Researcher: This site on DecR, a DNA-binding transcriptional activator from Alphaproteobacteria, poses a mixed chemical problem: an exposed strand edge needs hydrogen-bond partners, while the helical surface beside it mingles greasy and acidic side chains.

The target sequence is MIYQFDETDRSILHALQRDATLSVRALAEQLGQAQSTIWRRLAALEKAELIRKRVALLDPAKLGIGVCVFVQINLRGHSADIRKAFEALVARTPEIMDCFAVTGSFDYTLIVRTGSVEDFEALLMHRILDHDSVANAASHFSLRHVKHETALPL

The starting minibinder is MKKKKQVSNLYPSKLSEKELKKFFKLWKKAFEKALGGPVTVKVEVKNNPDGTQTVKYKAETIN

Modeller: Every structure and binding outcome here is computed, not measured. The binder's first strand pairs with the target's edge from Ala135 to Phe141, and its helix covers the target's Glu121, Met125 and Leu129. Each candidate is compared with the baseline, the best design so far.

Researcher: How would binding shift with Y11Q/W27Y?

Modeller: It would likely weaken sharply, with no reliable pose. The binder's Tyr11 and Trp27 both hydrogen-bond to the target's Glu121 and cover hydrophobic residues. Smaller, more polar replacements may cover too little.

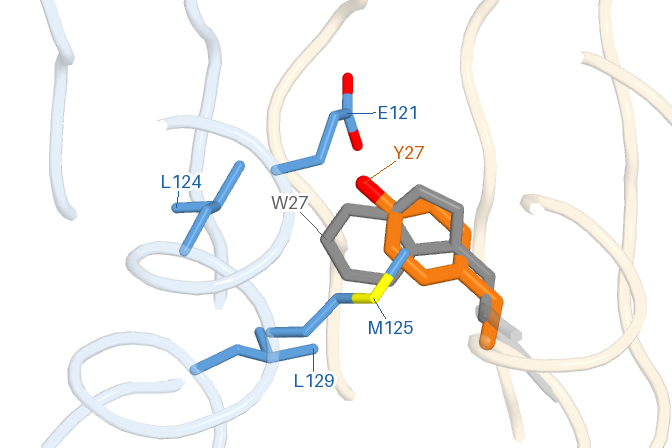
W27Y overlaid on the baseline pose, old side chain gray, new one orange, and target Glu121, Leu124, Met125 and Leu129 blue. Throughout, dashed lines are the polar contacts of just the one model drawn; the text follows the consensus of the predictions, so the two can differ.

Researcher: Is V7S/Y11L an improvement?

Modeller: No, it is predicted to be far worse, and its placement is uncertain. The binder's Val7 rests on the target's Leu129, a poor partner for serine. Leucine lacks Tyr11's ring and its hydroxyl for the target's Glu121.

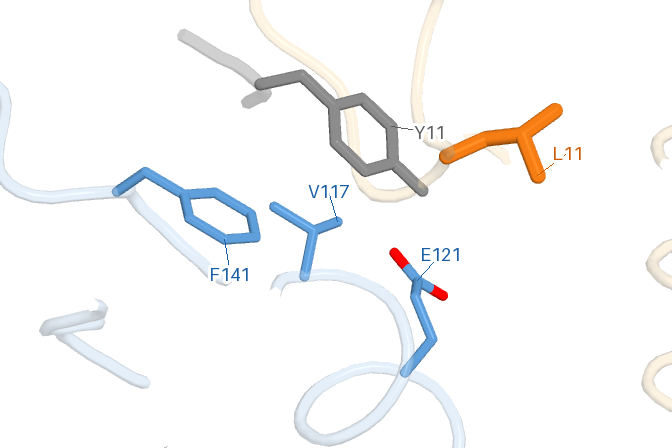
Y11L overlaid on the baseline pose, near target Val117, Glu121 and Phe141.

Researcher: Would dropping K5M/T52F mean missing a better binder?

Modeller: No, predicted binding declines. The binder's Lys5 hydrogen-bonds to the target backbone at Leu129, His131 and Val134, where a helix ends. Methionine keeps only the Leu129 packing, a plausible cost. The binder's Phe52 meets the target's Leu143, as threonine does.

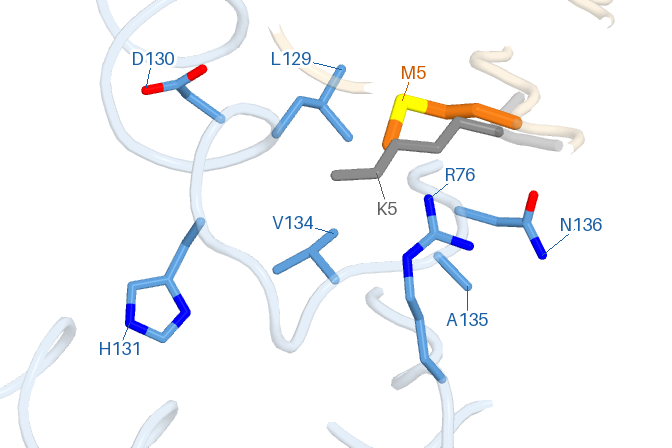
K5M near target Leu129, His131 and Val134.

Researcher: What does L26E/F31M do?

Modeller: Predicted binding falls steeply, leaving no trustworthy pose. The binder's helix normally sets Leu26 against the target's Met125 and Phe31 against its Leu129. Adding charge or removing the ring could disturb that packing.

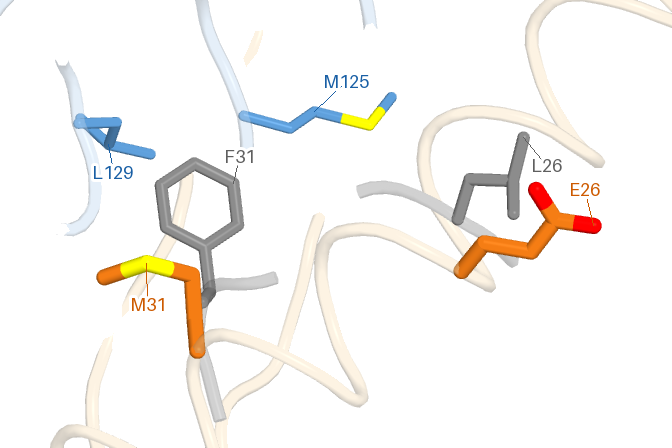
L26E/F31M overlaid on the baseline pose, near target Met125 and Leu129.

Researcher: Does L10I/A30V beat the baseline?

Modeller: No, it is a predicted step backward. The binder's Ile10 keeps the strand pairing, and Val30 still touches the target's Met125. The binder's Phe31 leaves the target's Leu129, but the contacts offer no clear explanation.

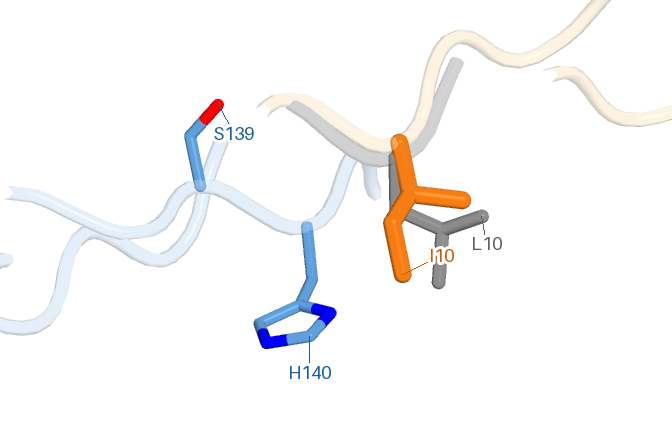
L10I beside target Ser139 and His140.

Researcher: I'm tempted to drop V7L/S8N. Would I miss anything?

Modeller: No, expected binding is much weaker, with no dependable pose. The binder's Val7 and Ser8 sit midway along the paired strand, against the target's Leu129 and Ala138 respectively. Larger side chains might crowd it, and asparagine is a poor strand former.

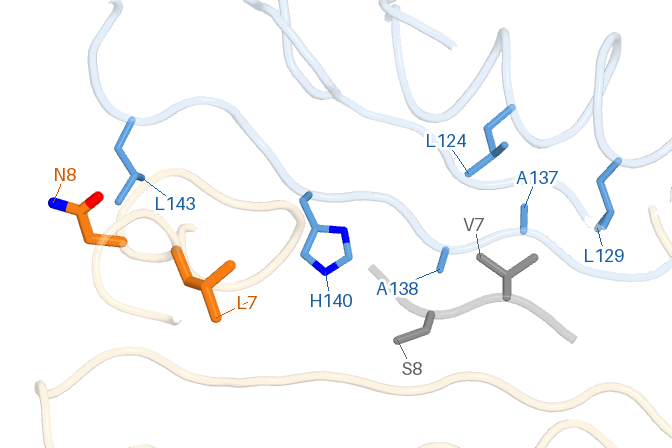
V7L/S8N overlaid on the baseline pose, near target Leu129, Ala137 and Ala138.

Researcher: How would binding respond to N9L/L10R?

Modeller: It would probably strengthen, so this becomes the baseline. The binder's Asn9 hydrogen-bonds to the target's Ser139, whereas Leu9 packs against that serine and Leu124, plausibly suiting the greasy surface between strand and helix. The binder's Arg10 preserves the backbone pairing and the contact with the target's His140. Neither mutation is isolated.

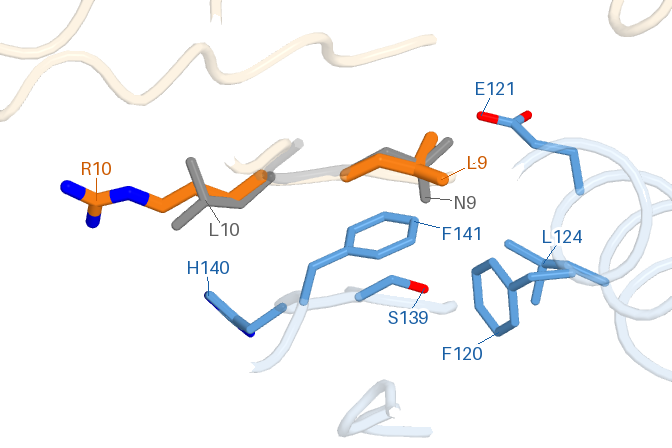
N9L/L10R among target Phe120, Leu124, Ser139 and His140.

Researcher: Is F23K/W27F an improvement on that?

Modeller: Yes, a predicted improvement, and both mutations carry forward. The binder's Phe23 only leans on the target's Glu121, while Lys23 adds a salt bridge. The binder's Phe27 keeps the target's Leu124 and Met125 covered but gives up tryptophan's Leu129 contact and Glu121 hydrogen bond. Lysine may be the better partner for that acid, although the binder's Lys22 loses its bridge to the target's Glu118.

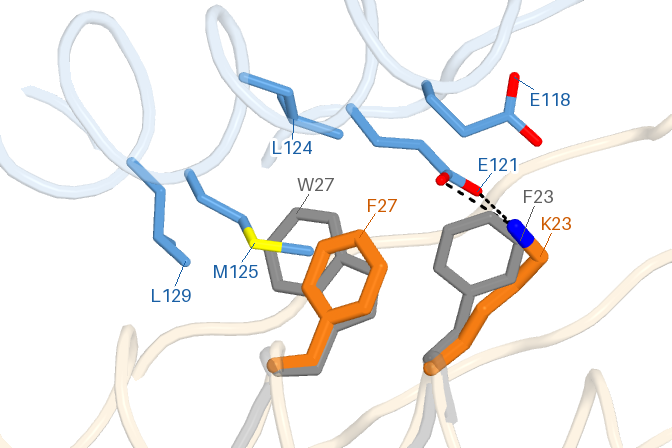
F23K/W27F near target Glu121, Leu124 and Met125.

Researcher: Can I leave out K5F/T52Y without losing a better binder?

Modeller: Yes, predicted binding drops heavily. The binder's Phe5 touches the target's Leu129 and Ala135 but, like methionine, cannot make lysine's hydrogen bonds. The binder's Tyr52 stays on the target's Leu143. Both candidates also put a ring at position 52, so the causes remain entangled.

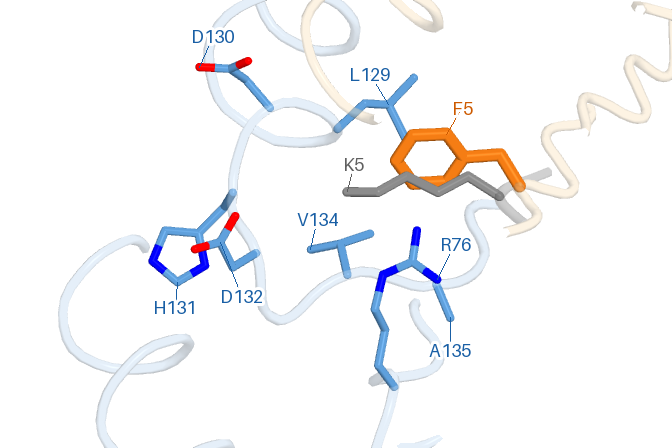
K5F near target Leu129, His131, Val134 and Ala135.

Researcher: Which way would L9E/R10E move binding?

Modeller: It would likely weaken. The binder's Leu9 nestles against the target's Phe120 and Leu124. Glutamate abandons both and sits near the target's Glu121, probably repelling it. The binder's Glu10 gains a hydrogen bond to the target's His140 but loses backbone pairing with Phe141.

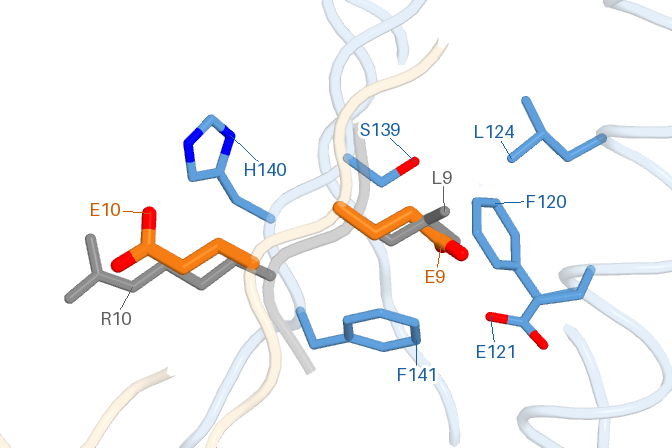
L9E/R10E near target Phe120, Glu121, Leu124 and His140.

Researcher: Does R10E/L26T improve on the baseline?

Modeller: No, the prediction is far poorer, without a convincing pose. Glutamate at binder position 10 may again loosen the strand, and threonine offers the target's Met125 less hydrophobic surface than Leu26 does.

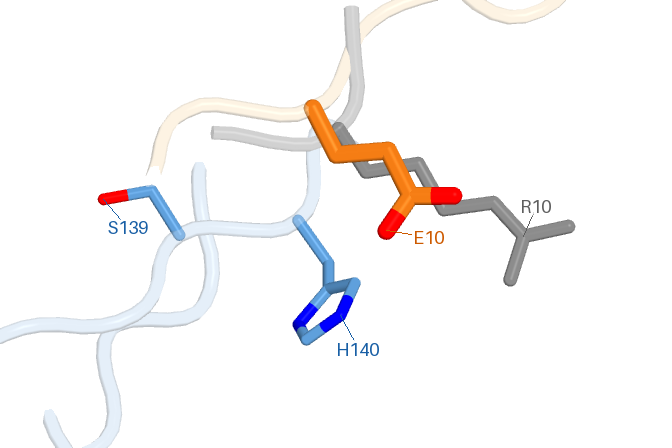
R10E beside target Ser139 and His140.

Researcher: Would skipping L26E/N48H cost me a better binder?

Modeller: No, it is predicted to bind about the same, so the baseline stays. The binder's Glu26 still packs on the target's Met125, despite the like charge of Glu121 nearby. Binder position 48 makes no lasting target contact either way. This tolerance casts suspicion on F31M in the earlier pairing, though that baseline differs.

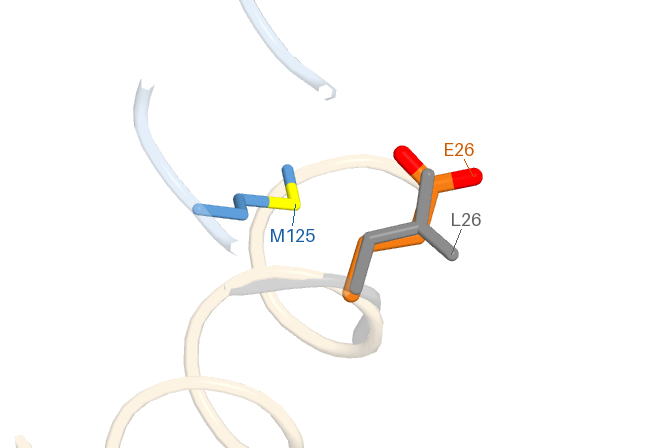
L26E beside target Met125.

Researcher: How would binding change with R10P/F27W?

Modeller: It would probably weaken greatly, and the pose moves. Proline has no backbone NH, and binder position 10 loses its pairing with the target's Ser139 and Phe141. The binder's Trp27 regains the target's Leu129. Since the starting design accommodates tryptophan, proline is the likelier cause.

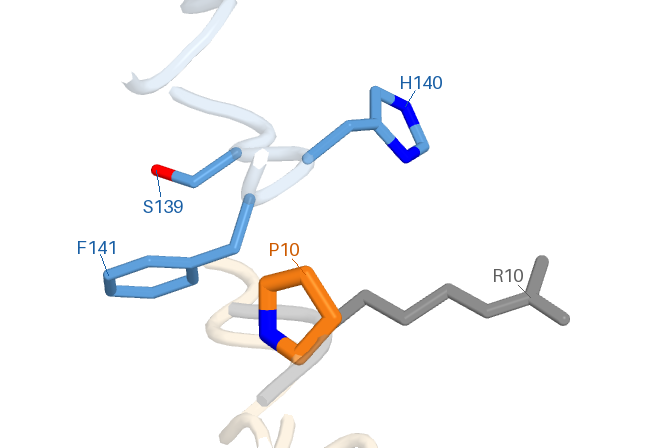
R10P against target Ser139, His140 and Phe141.

Researcher: Is L9F/Y11K a step forward?

Modeller: No, the prediction is a step back. The binder's Lys11 forms a salt bridge with the target's Glu121 but loses tyrosine's contact with Val117. The binder's Phe9 reaches the target's Phe141, while binder Leu26 and Phe27 come off target Met125 and Leu124 respectively. The larger ring may be displacing them.

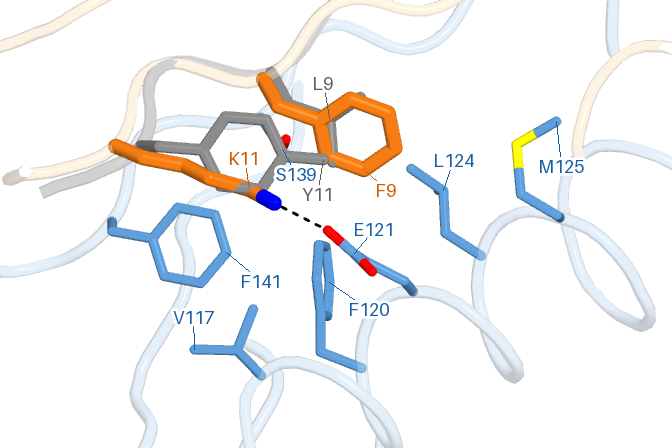
L9F/Y11K among target Val117, Phe120, Glu121 and Phe141.

Researcher: If I discard A30T/A34I, do I miss a better binder?

Modeller: No, computed binding declines steeply. The binder's Thr30 adds the target's His126 to its Met125 contact, and Ile34 touches the target's Leu129 and Asp130 as alanine does. Yet neighbouring binder residues 26, 27 and 33 lose contacts, suggesting that branched side chains prop the helix away.

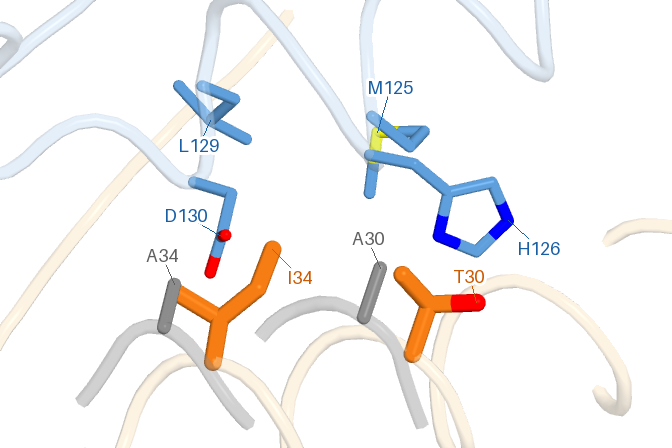
A30T/A34I near target Met125, His126, Leu129 and Asp130.

Researcher: What would V7G/F27I do to binding?

Modeller: It would likely weaken severely. The binder's Gly7 loses the target's Leu129 and only grazes Asn136 and Ala137. The binder's Ile27 holds the target's Met125 but not Leu124. Together they probably leave the hydrophobic centre underfilled.

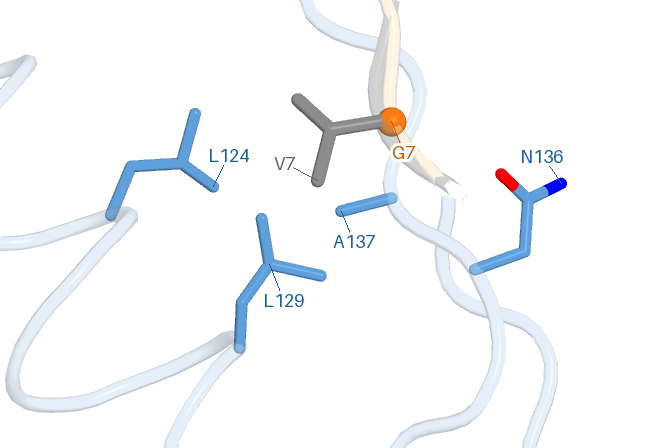
V7G near target Leu129, Asn136 and Ala137.

Researcher: Is V7E/K23N better than the baseline?

Modeller: No, it is predicted to be worse. The binder's Glu7 gains a hydrogen bond to the target's Ser139 but brings charge against Leu124 and Leu129. The binder's Asn23 reduces the salt bridge with the target's Glu121 to a hydrogen bond. Either could be costly.

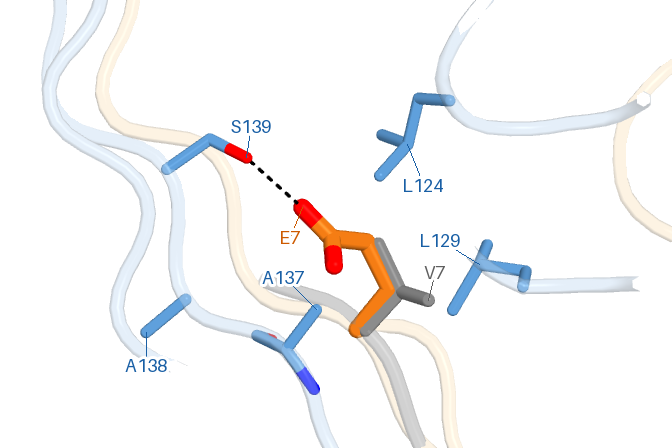
V7E near target Leu124, Leu129 and Ser139.

Researcher: Would dropping K5E/L9Y mean overlooking a better binder?

Modeller: No, expected binding is far weaker, and no credible pose emerges. Glutamate cannot donate the hydrogen bonds that the binder's Lys5 gives the target backbone, and tyrosine may be too large for Leu9's place.

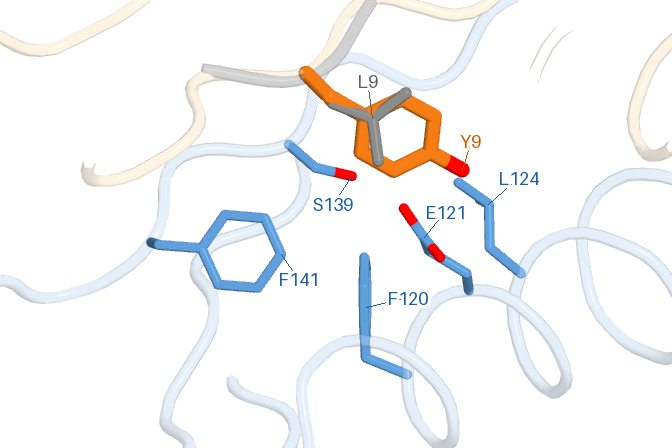
L9Y overlaid on the baseline pose, near target Phe120, Leu124 and Ser139.

Researcher: Which design comes out best overall?

Modeller: The one carrying N9L/L10R/F23K/W27F. It has a confident modelled interface and is predicted to bind far better than the start.

Its sequence is MKKKKQVSLRYPSKLSEKELKKKFKLFKKAFEKALGGPVTVKVEVKNNPDGTQTVKYKAETIN

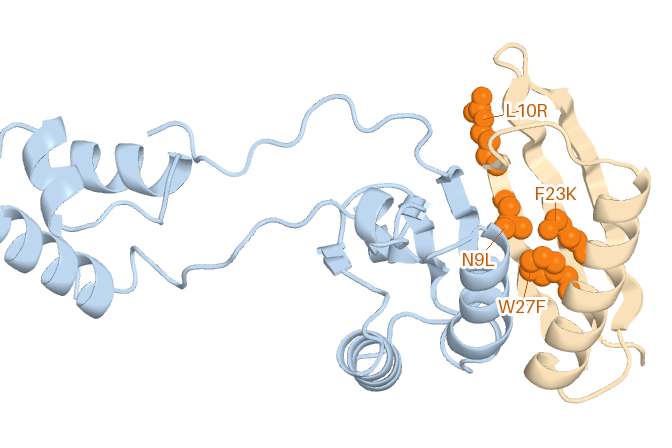
The final complex, target pale blue and binder pale orange, with side chains that differ from the start as orange spheres.

Researcher: So what does this target want from a binder?

Modeller: Mutations come in pairs, so single-position preferences are inferences. The predictions favor a strand that pairs through binder positions 6, 8 and 10 with the target's edge. Along it, they favor Lys5 donating to the target backbone, compact hydrophobic Val7 and Leu9, and Tyr11 combining ring packing with a hydrogen bond to the target's Glu121.

On the binder's helix, they favor Lys23 opposite that same acid, Phe27 and Phe31 over the target's Leu124, Met125 and Leu129, and small alanines at 30 and 34. Binder position 26 appears more forgiving. They disfavor proline or glycine in the paired strand, acids at 5, 7, 9 or 10, rings at 9 or 52, and extra bulk where the helices meet.